Our target is the flagellar protein FliL.

Target sequence: MSETTLPKNTKRRAKWVWILLILIAAGAGGGFYGWKYYQHQESLAESKPVPPPMPVFMPLDTFTVNLISDGEDADRVLYIGLTLRLPDEATRKRMNDYLPEMRSRLLMLLSRQHAATLASEHGKTQLMTDIKAVLMPPIAPGQPKQIVSDVLFTAFILR

Starting nanobody, numbered sequentially along the chain: QVQLVETGGGLVQAGGSLRLSCAASGRSISSYAIAWFRQAPGTEREFVALINWQGGTKYADSVKGRFVISRDNDKNMAYLQMNSLKSEDTAIYYCGALLGFSLDGGVDPDDVDYWGQGTQVTVSS

Computed backbone of the complex, before any changes:
């Protein structure tokens, strides 16, 4: 019976190949599970209580409209600049996508105003309320309302 | 008719502070924008600051960060807090009431509907 001598170099190469494969598999598995676990931790962090959405501002191009005069002062003209405070970006996007409709509603409202009324504090406050009201109805049936949180004047000139 | 009276002017050292007051009578200022202008000898009236009826403000670049305009409609008053005063701030300061305003454009003295009489501010070096 001849003794079988195992070549150490062959065993060592086979062991090193197995060790390398195990290390690669462990490294790939550990890297994959670590990356997946890190993603899961980010998802849990995103589930923390979210503060209320920050308000969004939407500046409008200025309006120039002829007003109804209550006397011999016909041809009064209003130059008005508005910025809308909106509750979220979705509302701003909807209003911006349908900007001609929004501007048409505002032009119709503004052209019905009386110059003497708009000069008073009450008239300005009422105009702000009316602006919110005319912008609120849905653009089409089944679409959401446009909630306007506030109306800010950036220009207001009666001529 | 709105009548405006400025108070709080005087002599102050450079780096000092003053608070100007604009007292209105005859009508509430709640529907007016209020502006401060100033005029040094040999110059035109220069815009300083404006506050609209919603509290929106505009400042001249020369005073931005140093001056603060405010209003109290219940007292029918407007104020100009002037901090870090410089010798070039020496002028007669006028408050004005405006029916119309723009935050993005210039404020022309010709757009002022009612003027106060002015108060002298002198900043010594």
């Amino acid at each position: 019976m001849s003794e079988t001598t195992l070549p150490k170099n062959t065993k060592r190469r086979a062991k090193w190949v197995w060790i390398l494969l195990i290390l690669i598999a462990a490294g790939a598995g550990g890297g994959f599970y670590g990356w997946k676990y890190y993603q899961h931790q980010e998802s849990l962090a995103e589930s923390k209580p979210v503060p209320p959405p920050m308000p969004v501002f939407m500046p409008l191009d200025t309006f120039t409209v002829n007003l109804i005069s209550d006397g011999e002062d016909a041809d009064r003209v209003l130059y008005i600049g508005l910025t809308l405070r909106l509750p979220d970006e979705a509302t701003r996007k909807r209003m911006n996508d349908y900007l001609p409709e929004m501007r048409s509603r505002l032009l119709m409202l503004l052209s019905r105003q009386h110059a003497a009324t708009l000069a008073s504090e009450h008239g300005k406050t009422q105009l702000m309320t009316d602006i919110k009201a005319v912008l609120m109805p849905p653009i089409a049936p089944g679409q959401p309302k446009q909630i306007v949180s506030d109306v800010l004047f950036t220009a207001f000139i009666l001529r | 008719q709105v009548q405006l009276v400025e108070t709080g002017g005087g002599l102050v050292q450079a780096g000092g502070s003053l608070r100007l007051s604009c007292a209105a009578s005859g009508r509430s200022i709640s529907s007016y924008a209020i502006a401060w202008f100033r005029q040094a000898p040999g110059t035109e009236r220069e815009f300083v600051a404006l506050i609209n009826w919603q509290g929106g403000t505009k400042y001249a670049d020369s005073v931005k960060g140093r001056f603060v305009i405010s209003r109290d409609n219940d007292k029918n008053m407007a104020y100009l807090q002037m901090n870090s005063l410089k010798s070039e701030d020496t002028a007669i300061y006028y408050c004005g009431a405006l029916l119309g305003f723009s935050l993005d454009g210039g404020v022309d003295p010709d757009d002022v509907d009612y003027w106060g009489q002015g108060t002298q501010v002198t900043v010594s070096s």

Every structure and binding outcome here is a computer prediction, not a measurement.

## Round 1: G56→L

Put simply, G56→L in the binder's CDR2 is predicted to make it stick more tightly. Glycine has no steady contact, whereas leucine rests against L152 on a target strand. That hydrophobic pairing probably outweighs some lost packing between binder S30 and target E121. L56 joins the working design.

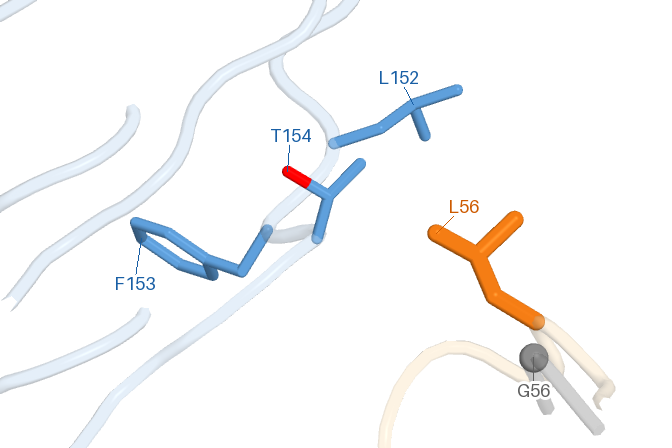
G56→L near target L152, F153 and T154, with the old side chain gray, the new one orange and target residues blue. In every panel, a dashed line is a polar contact in that particular model; the discussion ignores those that don't recur across predictions.

## Round 2: Q54→R

Following Q54→R in CDR2, the binder is expected to bind far less tightly. Glutamine hydrogen-bonds to the target backbone at V151 and F153 and leans on L152. With arginine, no reliable bound structure emerges, so we can only suspect that the longer, charged side chain fits poorly. We keep Q54.

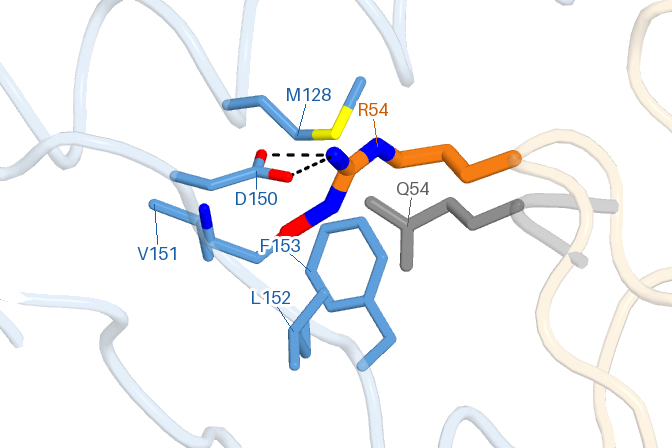
Q54→R with target M128 and D150 through F153.

## Round 3: L103→Y

Should the binder carry L103→Y in CDR3, its predicted affinity falls steeply. Leucine lies against target T154, and their backbones share a hydrogen bond. The tyrosine variant cannot be placed with confidence; its ring may be too bulky here. L103 stays.

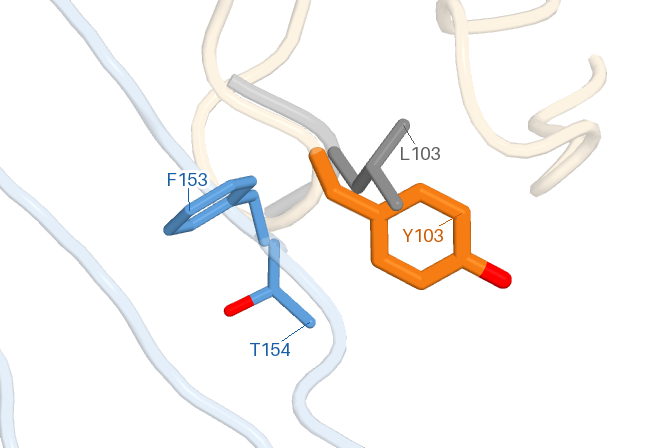
L103→Y beside target F153 and T154.

## Round 4: S30→W and S31→R

For S30→W with S31→R, both in CDR1, the computed call is weaker binding. Tryptophan replaces S30's hydrogen bond to target E121 with simple packing. Arginine keeps position 31 against E121 and adds a bond to the backbone of target A119, but forms no salt bridge. The lost serine bond may matter, though we cannot separate the substitutions. Both serines remain.

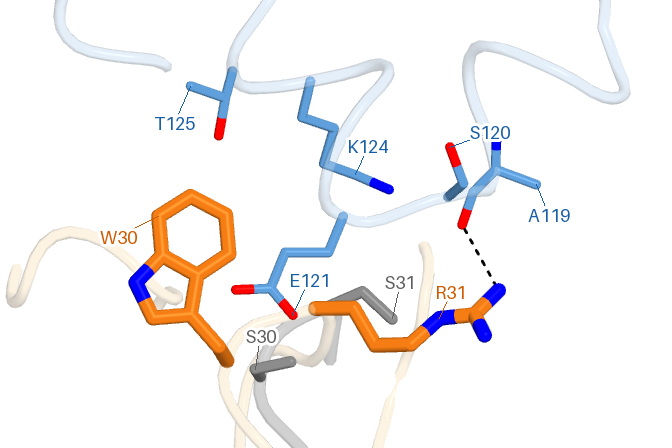
S30→W and S31→R near target A119, S120, E121, K124 and T125.

## Round 5: G100→N and S102→N

Predicted affinity following G100→N and S102→N in CDR3 turns out higher. The glycine only grazes target F156 and I157, and the serine only grazes T154, A155 and I157. Now N100 sits against target I157 and hydrogen-bonds to the L158 backbone, while N102 meets A155. Asparagine's short amide seems suited to reaching this strand, although this round cannot divide the credit. Both go forward.

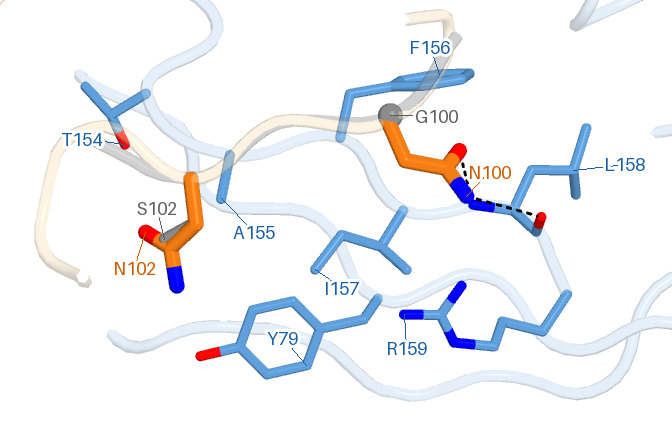
G100→N and S102→N with target Y79 and T154 through R159.

## Round 6: Q54→R

Here's my read on Q54→R in the updated working design: the prediction points to a large loss in affinity. Arginine reaches target M128 and forms a salt bridge with D150, but gives up glutamine's bonds to the V151 and F153 backbone. Binder W53 also loses target M128, and binder L56 loses target L152. A salt bridge apparently cannot repay that disruption, so Q54 stays.

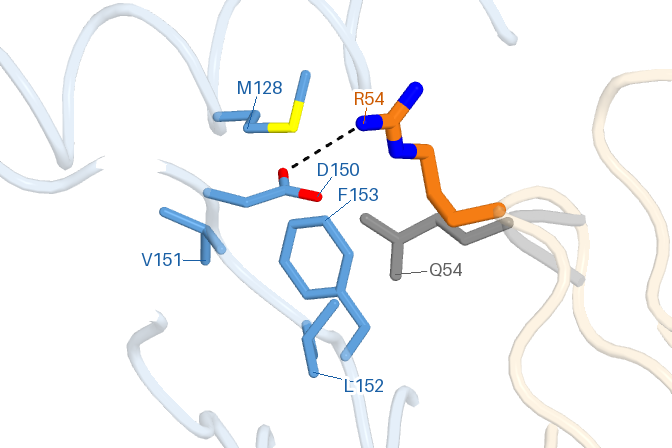
Q54→R among target M128, D150, V151, L152 and F153.

## Round 7: F101→Y

In short, F101→Y in CDR3 makes the binder hold more tightly in the prediction. Both rings lie along target F153 through F156, with a main-chain hydrogen bond to F156. Tyrosine adds a bond to the F153 backbone, plausibly through its hydroxyl, without sacrificing packing. Elsewhere, binder S31 gains a bond to the target's A119 backbone and contact with S120, and binder Q54 settles against target F153. We adopt Y101.

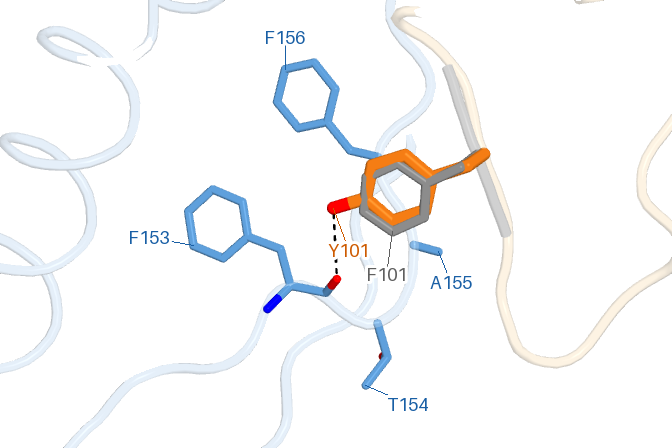
F101→Y along target F153 through F156.

## Round 8: L99→M

After L99→M in CDR3, the binder is expected to bind about as tightly as the working design. Either side chain touches target A119 and F156, suggesting that this spot accepts more than one medium-sized hydrophobic shape. We retain L99.

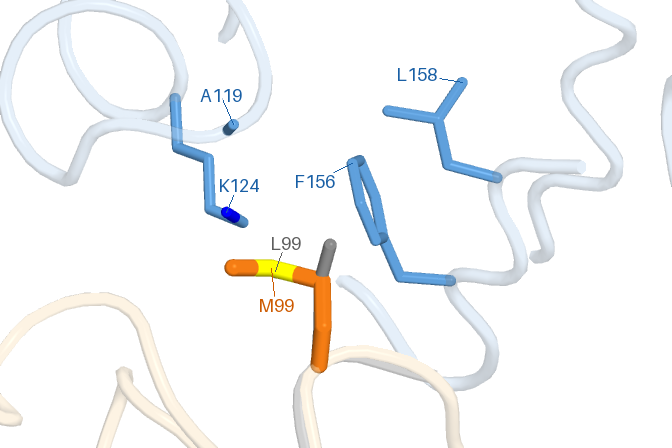
L99→M near target A119, K124, F156 and L158.

## Round 9: L56→F and N100→G

If the binder carries L56→F and N100→G, its computed affinity drops sharply. Phenylalanine still meets target L152, but glycine forfeits the bond to the target's L158 backbone and merely brushes F156 and I157. Binder L99 also loses target F156. The missing asparagine is a plausible cause, but the ring could contribute too. Neither substitution is kept.

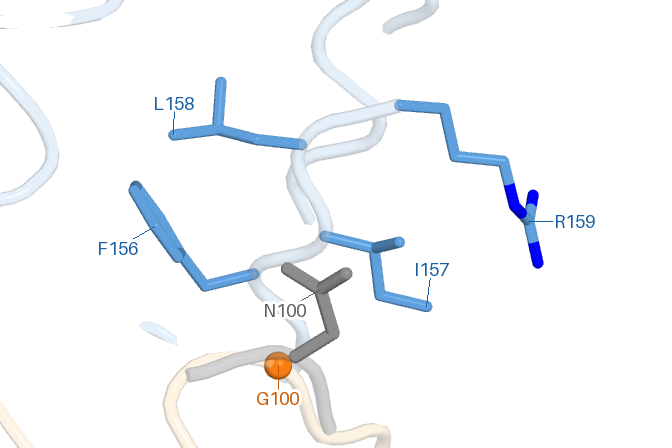
N100→G beside target F156 through R159.

## Round 10: N100→L

The predicted verdict on N100→L is much weaker binding. We get no trustworthy complex to inspect. Leucine is close to asparagine in size but cannot hydrogen-bond through its side chain, so the polar link to the target's L158 backbone may matter more than filling space beside I157. N100 stays.

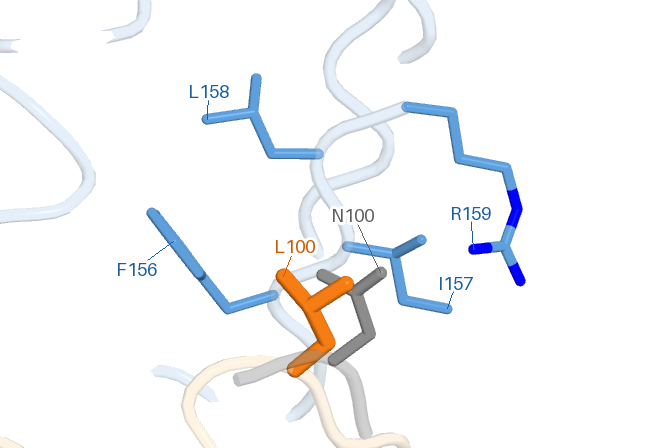
N100→L with target F156, I157, L158 and R159.

## Round 11: L56→I

Modelled affinity after L56→I comes out essentially unchanged. Isoleucine nestles against target L152 as leucine does, so either branching pattern seems to serve. The working design keeps L56.

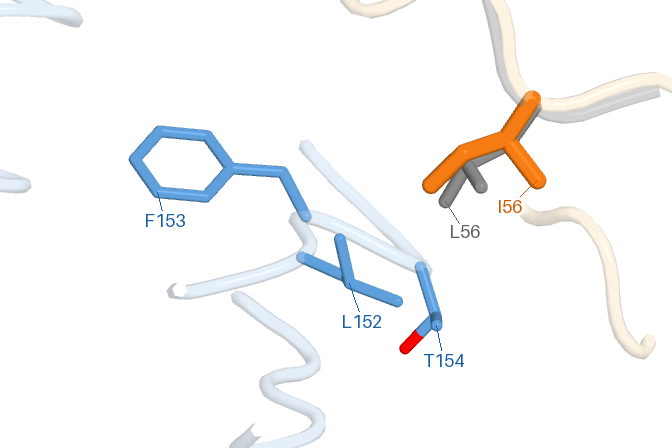
L56→I next to target L152, F153 and T154.

## Round 12: Q54→L and D111→W

My reading of the prediction for Q54→L with D111→W is a large loss in affinity. L54 touches target M128 and F153 but lacks glutamine's backbone bonds. In CDR3, W111 trades aspartate's salt bridge with target R159 for contact with I157.

The binder shifts, its W53 exchanging target M128 for F156, while its S31 and N52 lose their bonds to the target backbone. Hydrophobic contact seems a poor replacement for these polar links, though neither substitution can be blamed alone. Both are dropped.

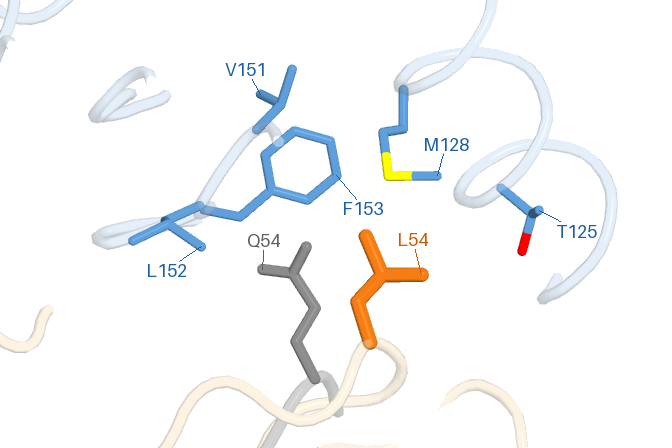
Q54→L near target T125, M128, V151, L152 and F153.

## Round 13: L103→E

Simply put, L103→E is predicted to loosen the binder's grip greatly. Glutamate keeps both the backbone bond and the packing with target T154, so the local contacts hardly explain this. Elsewhere, binder S31 loses its bond to target A119, and binder Y101 loses target T154. Taken with the tyrosine result, this suggests a preference for a moderately sized, nonpolar side chain. We keep L103.

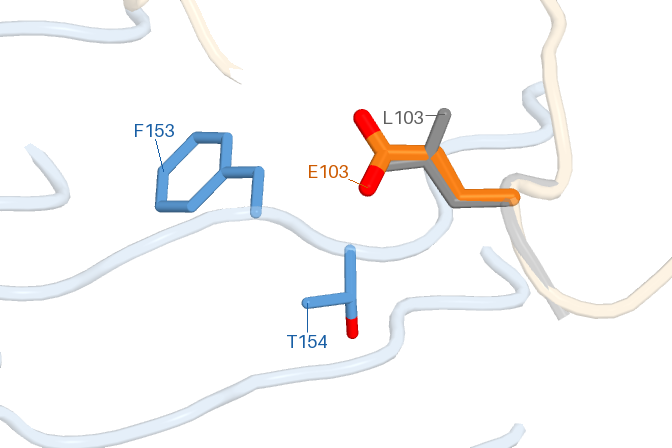
L103→E beside target F153 and T154.

## Round 14: Y101→M

With Y101→M, we expect far weaker binding. Methionine keeps the main-chain bond to target F156 and still touches F153 through A155, but loses the F153 hydrogen bond and the packing against F156. The binder moves: its W53 swaps target M128 for F156, its S31 lets go of target A119, and its Q54 no longer rests against target F153. A flexible chain probably cannot brace this site as a ring does. Y101 stays.

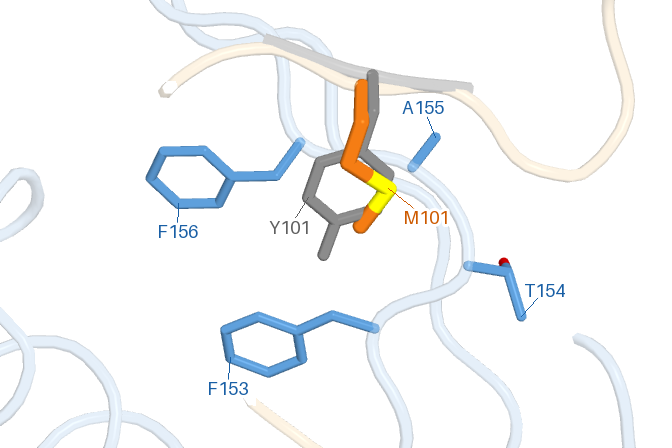
Y101→M along target F153 through F156.

## Round 15: L56→F

Should the binder carry L56→F alone, its predicted affinity falls. The ring still contacts target L152, but the binder repositions, with its L99 losing target F156 and its Y101 losing target T154. Phenylalanine may be too bulky where leucine and isoleucine fit. The loss is smaller than in round 9, which suggests that removing N100 added to the damage there. L56 remains.

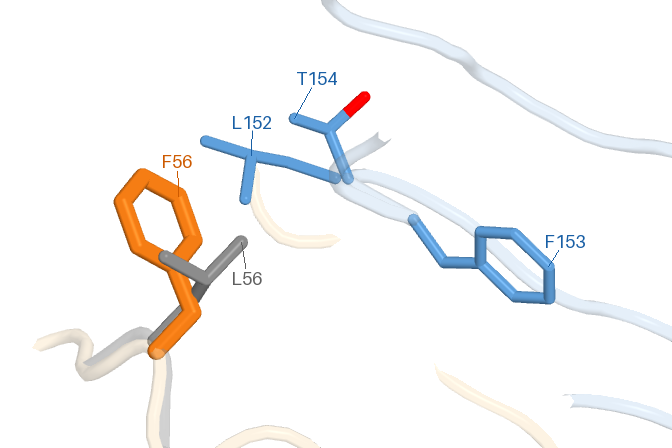
L56→F near target L152, F153 and T154.

## Round 16: Q54→L and N100→L

For Q54→L with N100→L, the computed call is greatly weakened binding. Both amides, which bond to the target backbone at V151, F153 and L158, are gone, and no dependable binding arrangement appears. N100→L does this by itself, so we learn little about position 54. Neither is adopted.

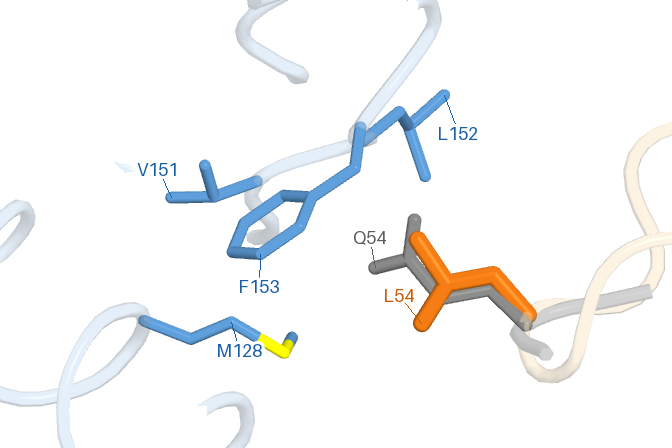
Q54→L with target M128, V151, L152 and F153, the variant overlaid on the earlier design's pose.

## Round 17: Y101→L

Predicted affinity following Y101→L turns out far lower. Leucine retains only the main-chain bond to target F156, losing the F153 bond and the packing along the strand. The binder shifts, its S31 leaving target A119 and S120, and its W53 again trading target M128 for F156. As with methionine, hydrophobicity without a ring seems insufficient. We keep Y101.

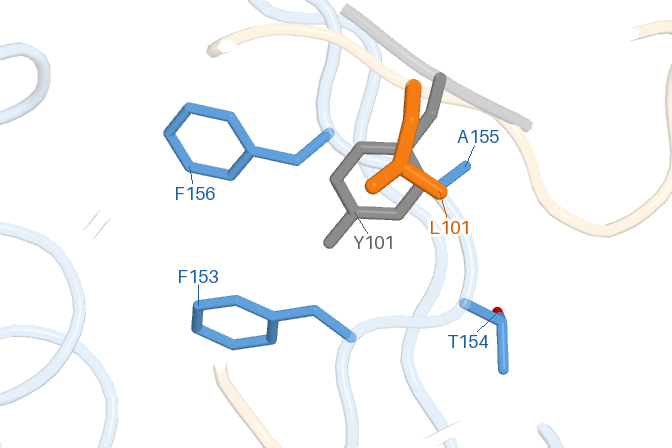
Y101→L beside target F153 through F156.

## What the target asks for

The best design overall is the one from round 7, carrying G56→L, G100→N, F101→Y and S102→N. Its interface is modelled with confidence, and its predicted binding is far stronger than at the start.

Final sequence: QVQLVETGGGLVQAGGSLRLSCAASGRSISSYAIAWFRQAPGTEREFVALINWQGLTKYADSVKGRFVISRDNDKNMAYLQMNSLKSEDTAIYYCGALLNYNLDGGVDPDDVDYWGQGTQVTVSS

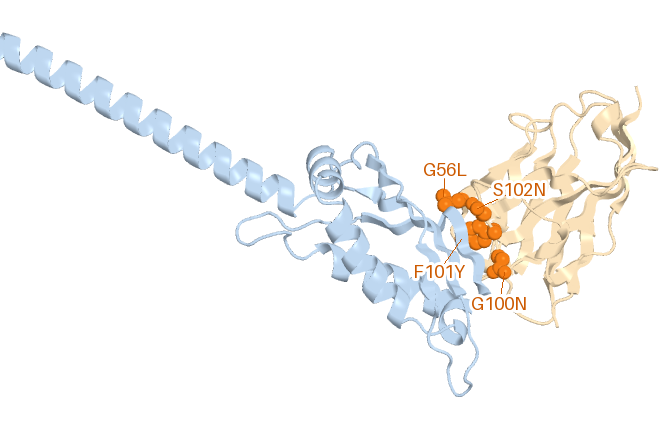
The final complex, with the target pale blue, the binder pale orange and side chains that differ from the start as orange spheres.

The predictions favor a binder that follows the target's strand from V151 to R159 and hydrogen-bonds to its backbone. At the center, they favor an aromatic ring at binder position 101, with tyrosine ahead of phenylalanine. Neutral amides at binder Q54 and N100 appear to secure either end. Binder N52 also bonds to this backbone, and N102 touches target A155, though neither is tested alone.

Medium-sized hydrophobic side chains suit the binder's flanking positions: leucine or isoleucine at 56 against target L152, leucine or methionine at 99 against target A119 and F156, and leucine at 103 against target T154. On the helical side, the favored design keeps small serines at 30 and 31 near target E121, and W53 against target K124, M128 and F153. It also preserves the salt bridge from binder D111 to target R159.

The predictions argue against arginine at binder position 54, phenylalanine at 56, leucine at 100, methionine or leucine at 101, and tyrosine or glutamate at 103. They also disfavor the paired enlargement of 30 and 31, and the paired hydrophobic replacement of 54 and 111. Here, new contacts seem most useful when they leave the existing backbone bonds in place.